# A nanobody on the surface of a DUF3795 protein

The surface covered by this nanobody belonged to a DUF3795 domain-containing protein from Kosmotoga. Built from helices and loops, it mixed hydrophobic side chains with histidines, charged groups and exposed backbone. All structures and binding effects described here were computed, and none was measured.

Target sequence: MAFRHESYCGLYCGSCPFLMASRRDELDVIAERLEKDKKELFCEGCKGEQVSVFCKKCGIKQCALDHQVEFCFECDEYPCEKLQNFKNDDHPHHSVILKNLDSLKELGLEKWLELQQKRWSCQKCGTPFSWYDEKCQECGSELYNAVKEDRDIM

Starting nanobody: QVQLQESGGGLVQPGGSLRLSCAASGDSFYIFSMGWYRQAPGHQRELVAVKIGRRTTKYTESVKGRFTISRDNARKMVYLQMNSLKPEDTAVYYCNAEEKFIGPGGDEGKDYWGQGTQVTVSS

Predicted structure:
């Protein structure tokens, strides 16, 4: 049982609400709200052994597995059309995937993970937060979430 | 979780205009796709307009060019500007919020509905 926070596409799974809830054994509230079995929501990360129902059919993951790469930047077609479409879809937290992949390649996995953990922790109290949280659950501070980050990139 | 309250319905002559408003209360307004649906007597509820995230806006064909959906994230408001109204637009209009951004993408969460506001277009 090992949580993997890196993905193939540059997303940081450590800020995914399903992974965070899985790590903390806090899936009950989400499962009840979504009317789903906790087993369907449990997630150890995109590269983990158990993946939530929302990620089981990810086309980018399947593409990476088919090309036998650990990260999409290792592919000869990088940055391919599939990644560009993903970066530019309706989900604000996808907007950084190419920046993330480039920095991951430059810094290496261990250093990149350290920086991502810090990025997705409340600057005032250090509590981890997820992509779309507006206020820190512990101290109430405003968070620099994925919506704000996406707006600043444009 | 979100609670939705519609307003702005009423009686209007053909060719007239109405602006529907939907006030959202609750946390995490950003994770919702916001839309308007309508239901006429004896019919199923049908999509009128939806704004999905930052890029996608969809309208049912019969309202294109006449209706405009807009969203004010700061005020947690969604609007439907209805111009050139026709008798066939008569219906109860419902605001809808659908959780879309609760995970890595492609996720479908819970739908939330307002109580509805009546729009009547009579000659």

Numbering runs sequentially along each chain, without an antibody scheme. Each round mutated the best binder so far, called the reference, and only improvements were carried forward.

## CDR2 and CDR3 along the aspartate and histidine stretch

Once Arg54Tyr, Arg55Gln and Gly103Val were introduced in round 1, the binder was predicted to hold the target more loosely. Binder Arg54 had formed a salt bridge with target Asp150, Arg55 had hydrogen-bonded to target Asn88, and the Gly103 backbone to target His93. The variant could not be placed reliably, so its contacts were unknown and no single mutation could be blamed.

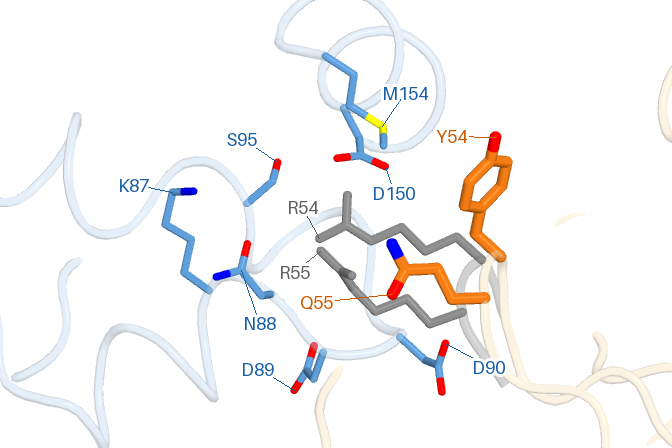
Arg54Tyr and Arg55Gln laid onto the reference pose, with old side chains gray, new ones orange, and target residues including Asn88, Asp90 and Asp150 blue. Throughout, dashed lines are the polar contacts of just the one model drawn; the discussion ignores those that don't recur across predictions.

In round 2, the predicted effect of Thr56Ile, Lys58Glu and Ile102Leu was weaker engagement. Binder Thr56 had hydrogen-bonded to target Asp90 through both backbone and side chain, while Ile102 had rested against target Leu34 and Lys58 had lacked a steady partner. Losing the threonine hydroxyl was a plausible cost, although no dependable structure emerged to confirm it.

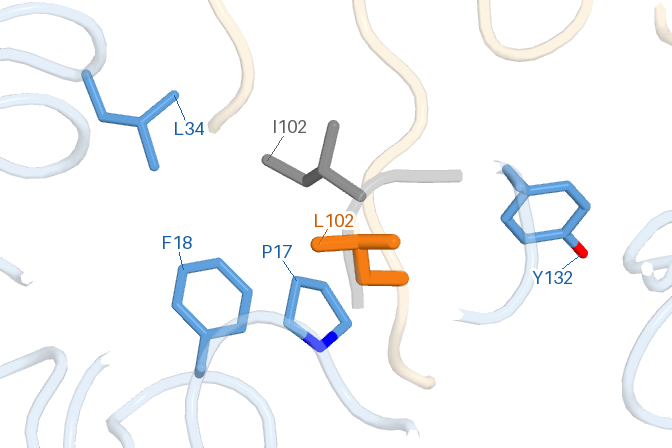
Ile102Leu laid onto the reference pose, near target Pro17, Phe18, Leu34 and Tyr132.

The sequence containing Phe101Val, Pro104Ser and Gly106Met, in round 3, was predicted to bind more loosely. Binder Phe101 had lain against target Asp90, His91 and Tyr132, and Pro104 against target Phe54 and Cys55. The Gly106 backbone had bonded to target His91. With the new placement uncertain, reduced packing and altered loop shape both remained possible causes.

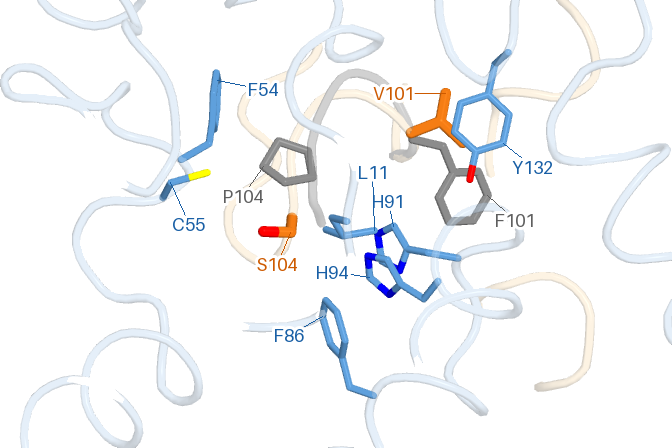
Pro104Ser and Phe101Val laid onto the reference pose, with target Phe54, Cys55, His91 and Tyr132.

As for Gly53Phe and Arg55Tyr in round 4, modelled binding weakened. Binder Gly53 had only grazed target Asp90, whereas Arg55 had bonded to target Asn88 and Asp90. The aromatic rings may have been too bulky for this polar stretch, but their positions could not be established.

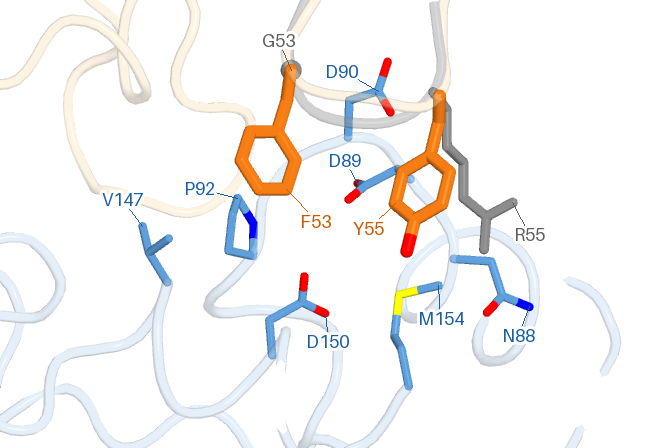
Arg55Tyr and Gly53Phe with target Asn88, Asp89, Asp90 and Asp150.

## CDR1 and CDR3 beside the aromatic residues

Predicted affinity for the Ser28Thr, Tyr30Gly and Ile31Val variant of round 5 went down. Binder Tyr30 had covered target Glu134 and Val147, Ile31 had met target Tyr132, and Ser28 had made only slight contact. Stripping away side-chain surface could have explained the decline, though the variant's contacts were unresolved.

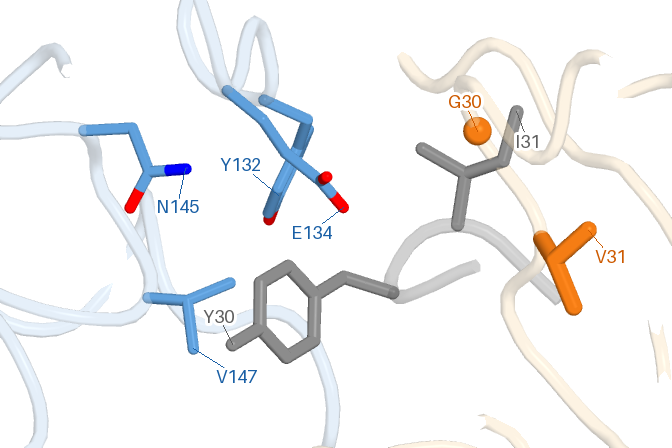
Tyr30Gly and Ile31Val laid onto the reference pose, beside target Tyr132, Glu134 and Val147.

Round 6 checked Ile31Leu with Gly106Arg, and computed affinity came out lower. The mutations changed the branching of the side chain facing target Tyr132 and replaced a flexible glycine whose backbone had bonded to target His91. No trustworthy arrangement showed which mattered. The starting nanobody remained the reference.

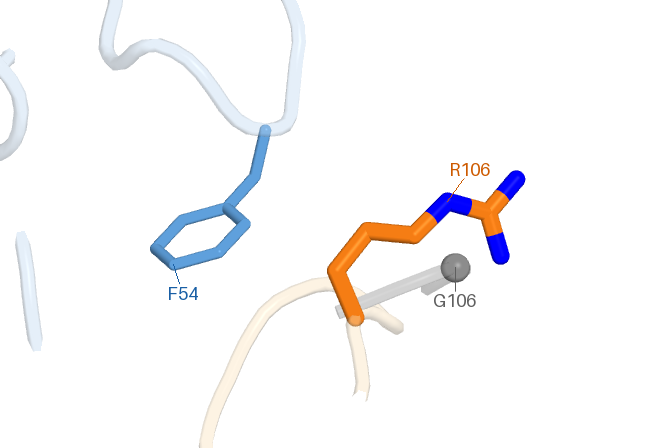
Gly106Arg with target Phe54.

Once Asp107Glu was introduced in round 7, the binder was predicted to hold the target more tightly. The aspartate had lain against target Phe54 alone, while the glutamate also reached target Phe18 and Leu34. Because the charge was unchanged, the benefit probably came from the extra methylene extending across this hydrophobic patch. This variant became the reference.

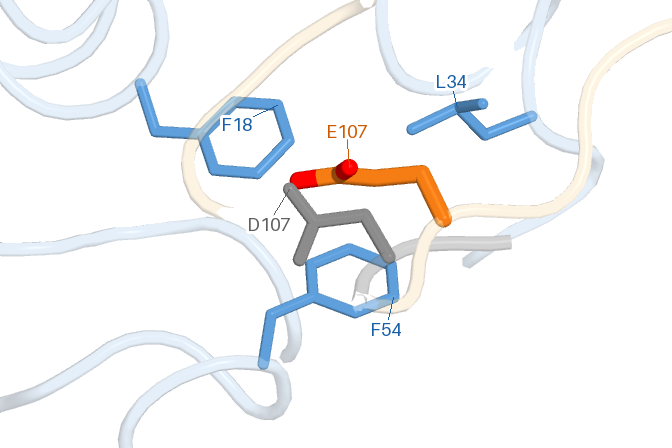
Asp107Glu with target Phe18, Leu34 and Phe54.

The predicted effect of Phe101Tyr in round 8 was a large reduction in engagement. Binder Phe101 had nestled against target Asp90, His91, Pro92 and Tyr132, but the tyrosine variant found no convincing placement. Only a hydroxyl had been added, which suggested that the site lacked either room or a hydrogen-bond partner for it.

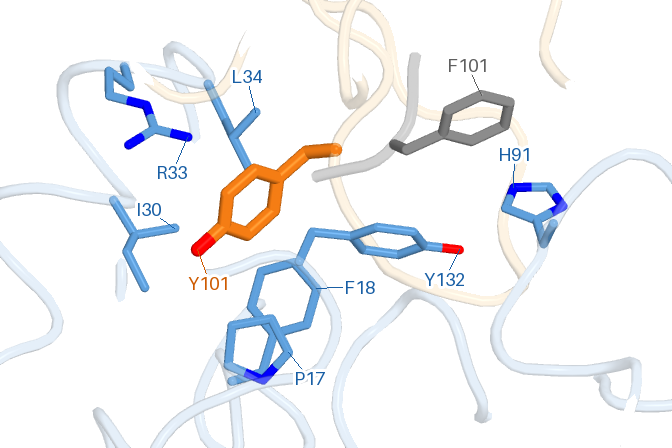
Phe101Tyr with target Phe18, Leu34, His91 and Tyr132.

The sequence containing Ile102Thr, in round 9, was expected to bind far more loosely. Binder Ile102 had merely brushed target Pro17, Arg33, Leu34 and Tyr132, and the threonine could not be located with confidence. Such light contacts did not explain so large a loss.

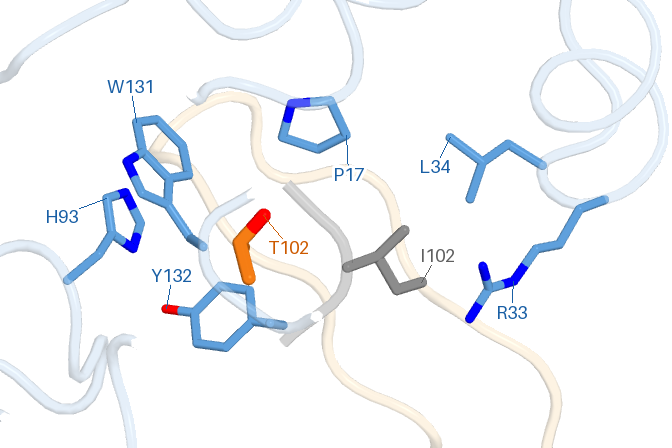
Ile102Thr laid onto the reference pose, near target Pro17, Arg33, Leu34 and Tyr132.

With Phe29Pro and Ile102Gly in round 10, modelled binding tightened, and both were carried forward. Binder Phe29 had lacked a steady partner, whereas Pro29 skimmed target Arg33 and Tyr132. Binder Gly102 lightly met target Pro17, His93, Trp131 and Tyr132.

The nanobody also shifted. Its Asp27 backbone bonded to target Arg33, its Tyr30 exchanged target Glu134 for Pro92 and Tyr132, and its Arg55 lost packing with target Asn88 and a backbone bond to Asp90. The gain may have come from this reseating, which could not be assigned to either mutation alone.

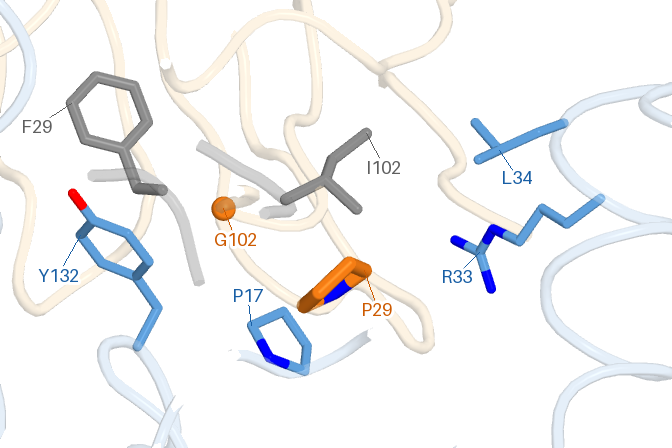
Ile102Gly and Phe29Pro with target Pro17, Arg33, Leu34 and Tyr132.

## The CDR3 tip and the target's C-terminal helix

Predicted affinity for the Tyr30Phe, Pro104Ser and Lys110Gln variant of round 11 fell sharply. Binder Tyr30 had contacted target Pro92, Tyr132 and Val147. Binder Pro104 had sat against target Cys16 and Cys55, and Lys110 had formed a salt bridge with target Glu35. Neutral glutamine could not preserve that charge pair, but without a reliable structure its share of the loss was unclear.

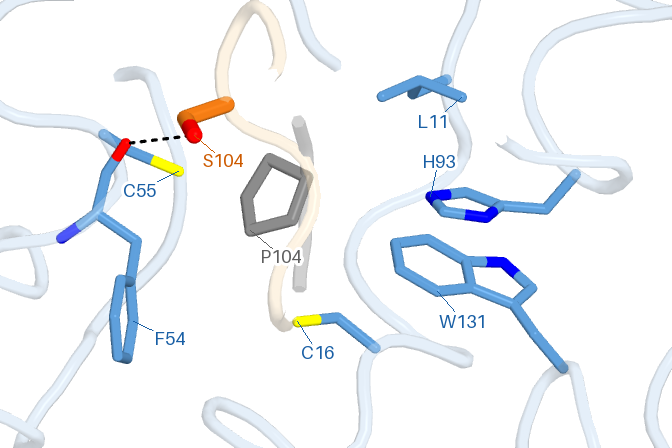
Pro104Ser with target Cys16, Phe54, Cys55 and His93.

Round 12 checked Arg54Tyr, Gly103Ser and Pro104Asn, and computed affinity came out higher, making this variant the reference. Binder Arg54 had engaged target Lys87, Asp90 and Asp150. Tyr54 instead lay along target Arg151 and Met154, while binder Arg55 took over the salt bridge to Asp150 and also met Met154.

In CDR3, Ser103 kept the backbone bond to target His93, added one to His94 and contacted Phe18. Binder Asn104 gave up the proline's backbone bonds to those histidines, but bonded to the backbone of target Phe54 and fitted against Cys55 and Phe86. Binder Glu108 moved from target Leu34 to Phe18. In both loops, a neighbour thus picked up a surrendered interaction, which may explain why the combination worked.

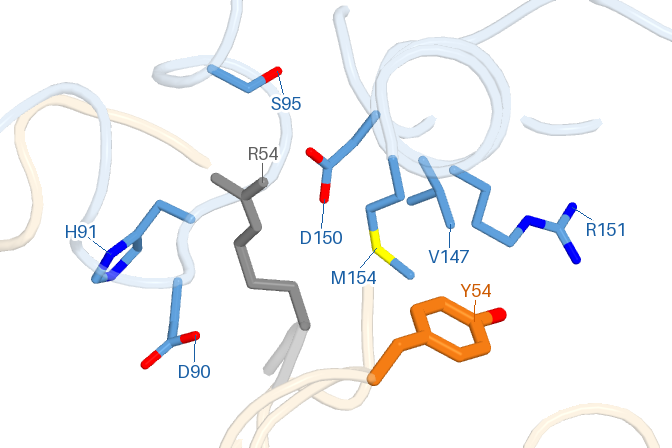
Arg54Tyr with target Asp90, Asp150, Arg151 and Met154.

Once Tyr30Phe, Glu99Leu and Ser103Gly were introduced in round 13, the binder was predicted to hold the target far more loosely. They removed the hydroxyl from the ring beside target Tyr132, the charge paired with target Arg33, and the serine side chain near target Phe18. The resulting arrangement was uncertain. Tyr30Phe had now appeared in two large losses, but never alone.

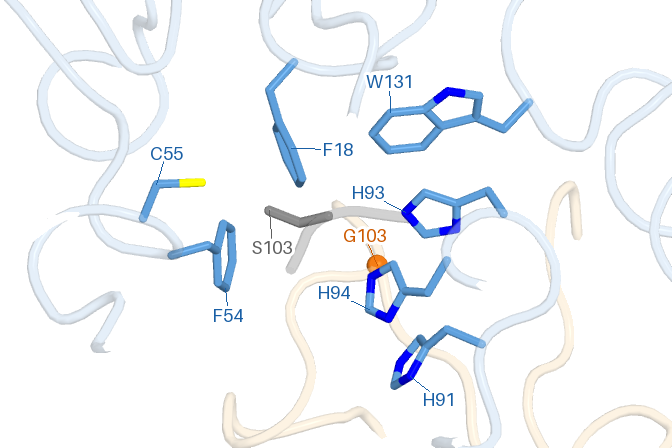
Ser103Gly with target Phe18, His93 and His94.

In round 14, Tyr54Val, Glu99Phe and Gly105Arg left predicted engagement comparable to the reference, which was retained. Binder Val54 met target Asp150 and Arg151 rather than Arg151 and Met154. Phe99 lost the bridge to target Arg33, while Arg105 reached target Cys58 and Phe86, the glycine having only grazed His91 and His94.

Elsewhere, binder Arg55, Lys100 and Gly102 gained hydrogen bonds, and Ser103 lost its bond to target His94. Gains and losses may have cancelled, and the Glu99 bridge appeared dispensable in this combination.

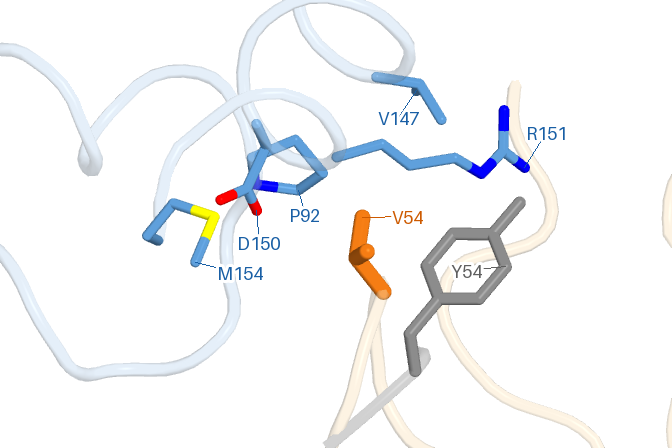
Tyr54Val with target Asp150, Arg151 and Met154.

The sequence containing Arg55Thr and Asn104Ser, in round 15, was predicted to bind much more loosely. Binder Thr55 still reached target Met154 but lost the bridge to Asp150. Binder Ser104 lost the bond to the target Phe54 backbone and only skimmed Leu11, Cys55, Phe86 and His94. Binder Tyr112 also released target Arg33. Both replacements seemed too short for their sites, though their costs could not be separated.

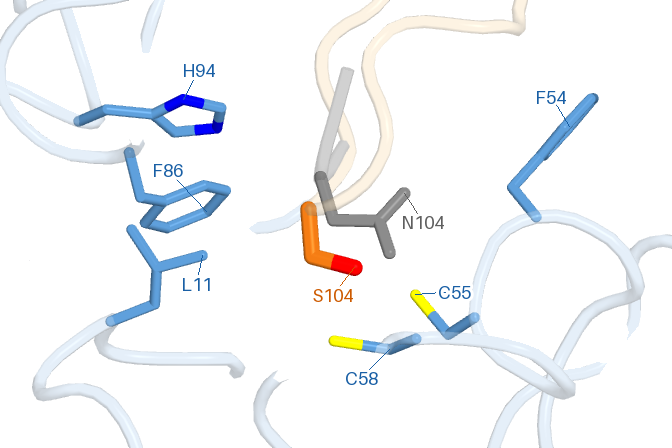
Asn104Ser with target Phe54, Cys55, Phe86 and His94.

## Charged positions on the flanks

As for Arg55Thr with Glu107Asp in round 16, modelled binding weakened greatly. Binder Thr55 lost target Asp150 and Met154 and made only faint contact with Asp90. Binder Glu107 had brushed target Lys36 and Phe54, whereas aspartate brushed only Phe54. The repeated loss cast suspicion on Arg55Thr, but reversing the mutation from round 7 could also have contributed.

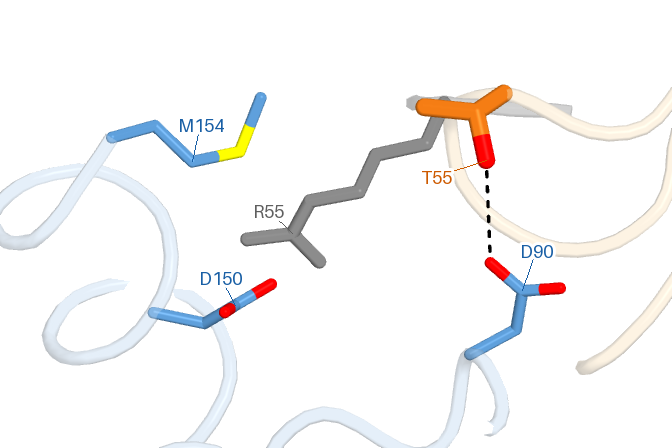
Arg55Thr with target Asp90, Asp150 and Met154.

Predicted affinity for the Glu107Val variant of round 17 dropped steeply. Valine settled against target His91 in place of the glutamate's light contacts with Lys36 and Phe54, and binder Glu108 left target Phe18 for Leu34 and Lys36. Direct contacts hardly explained the size of the drop. Considered alongside aspartate, the result suggested that glutamate's length, perhaps with its charge, helped position the loop.

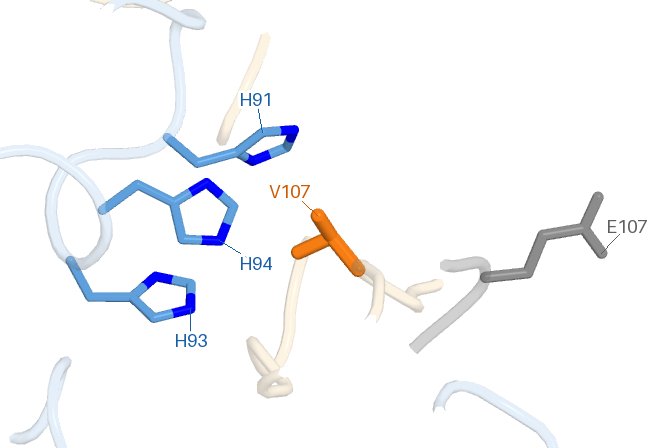
Glu107Val with target His91, His93 and His94, the old binder laid onto the new pose.

Round 18 checked Tyr54Arg, and computed affinity came out lower. The arginine left target Arg151 and Met154, bonded to the backbone of target Lys87, Asp89 and Asp90, and reclaimed the bridge to Asp150. Binder Arg55 lost that bridge and its contact with target Met154, despite new backbone bonds nearby. This isolated reversal supported Tyr54, probably because it let the adjacent binder residues share the helix.

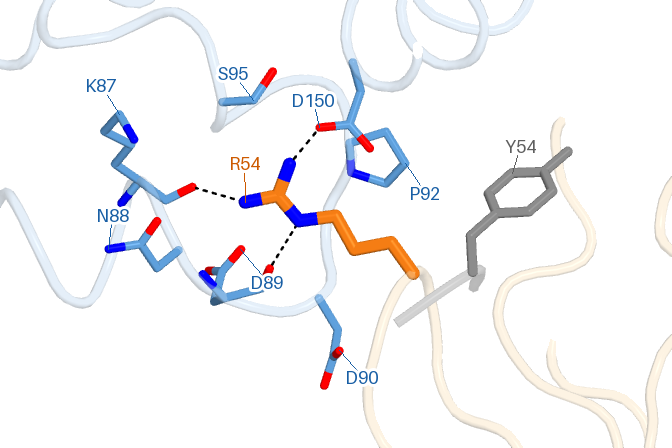
Tyr54Arg with target Lys87, Asp89, Asp90 and Asp150.

## The interface as a whole

The best design was the reference from round 12, predicted to bind far better than the start. It carried Phe29Pro, Arg54Tyr, Ile102Gly, Gly103Ser, Pro104Asn and Asp107Glu, and its interface was modelled with confidence.

Final nanobody: QVQLQESGGGLVQPGGSLRLSCAASGDSPYIFSMGWYRQAPGHQRELVAVKIGYRTTKYTESVKGRFTISRDNARKMVYLQMNSLKPEDTAVYYCNAEEKFGSNGGEEGKDYWGQGTQVTVSS

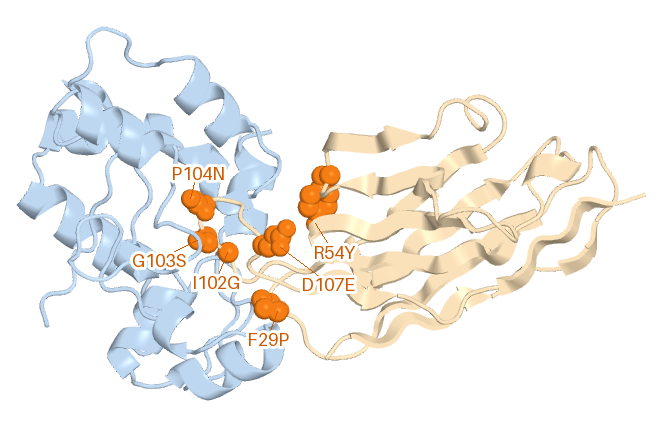
The whole final complex, with the target pale blue, the binder pale orange and side chains that differ from the start as orange spheres.

Against the target's C-terminal helix, the predictions favored an uncharged packing residue at binder position 54, with tyrosine best supported, beside an Arg55 paired with target Asp150. Binder Thr56 offered a hydroxyl to target Asp90, and Tyr30 laid a ring across target Pro92, Tyr132 and Val147.

In CDR3 they favored Phe101, which in the final model lay against target Phe18, Ile30, Arg33 and Leu34, and Gly102 in company with Pro29. A small Ser103 presented backbone to target His93 and His94, Asn104 offered an amide to the target Phe54 backbone, and glutamate was preferred at 107. Binder Glu99 and Lys110 complemented target Arg33 and Glu35.

The predictions disfavored tyrosine at binder position 101, threonine at 102, aspartate or valine at 107, and a return to arginine at 54. With less certainty, since these changes came only in combinations, they also argued against shortening Arg55, placing serine at 104 or replacing Tyr30.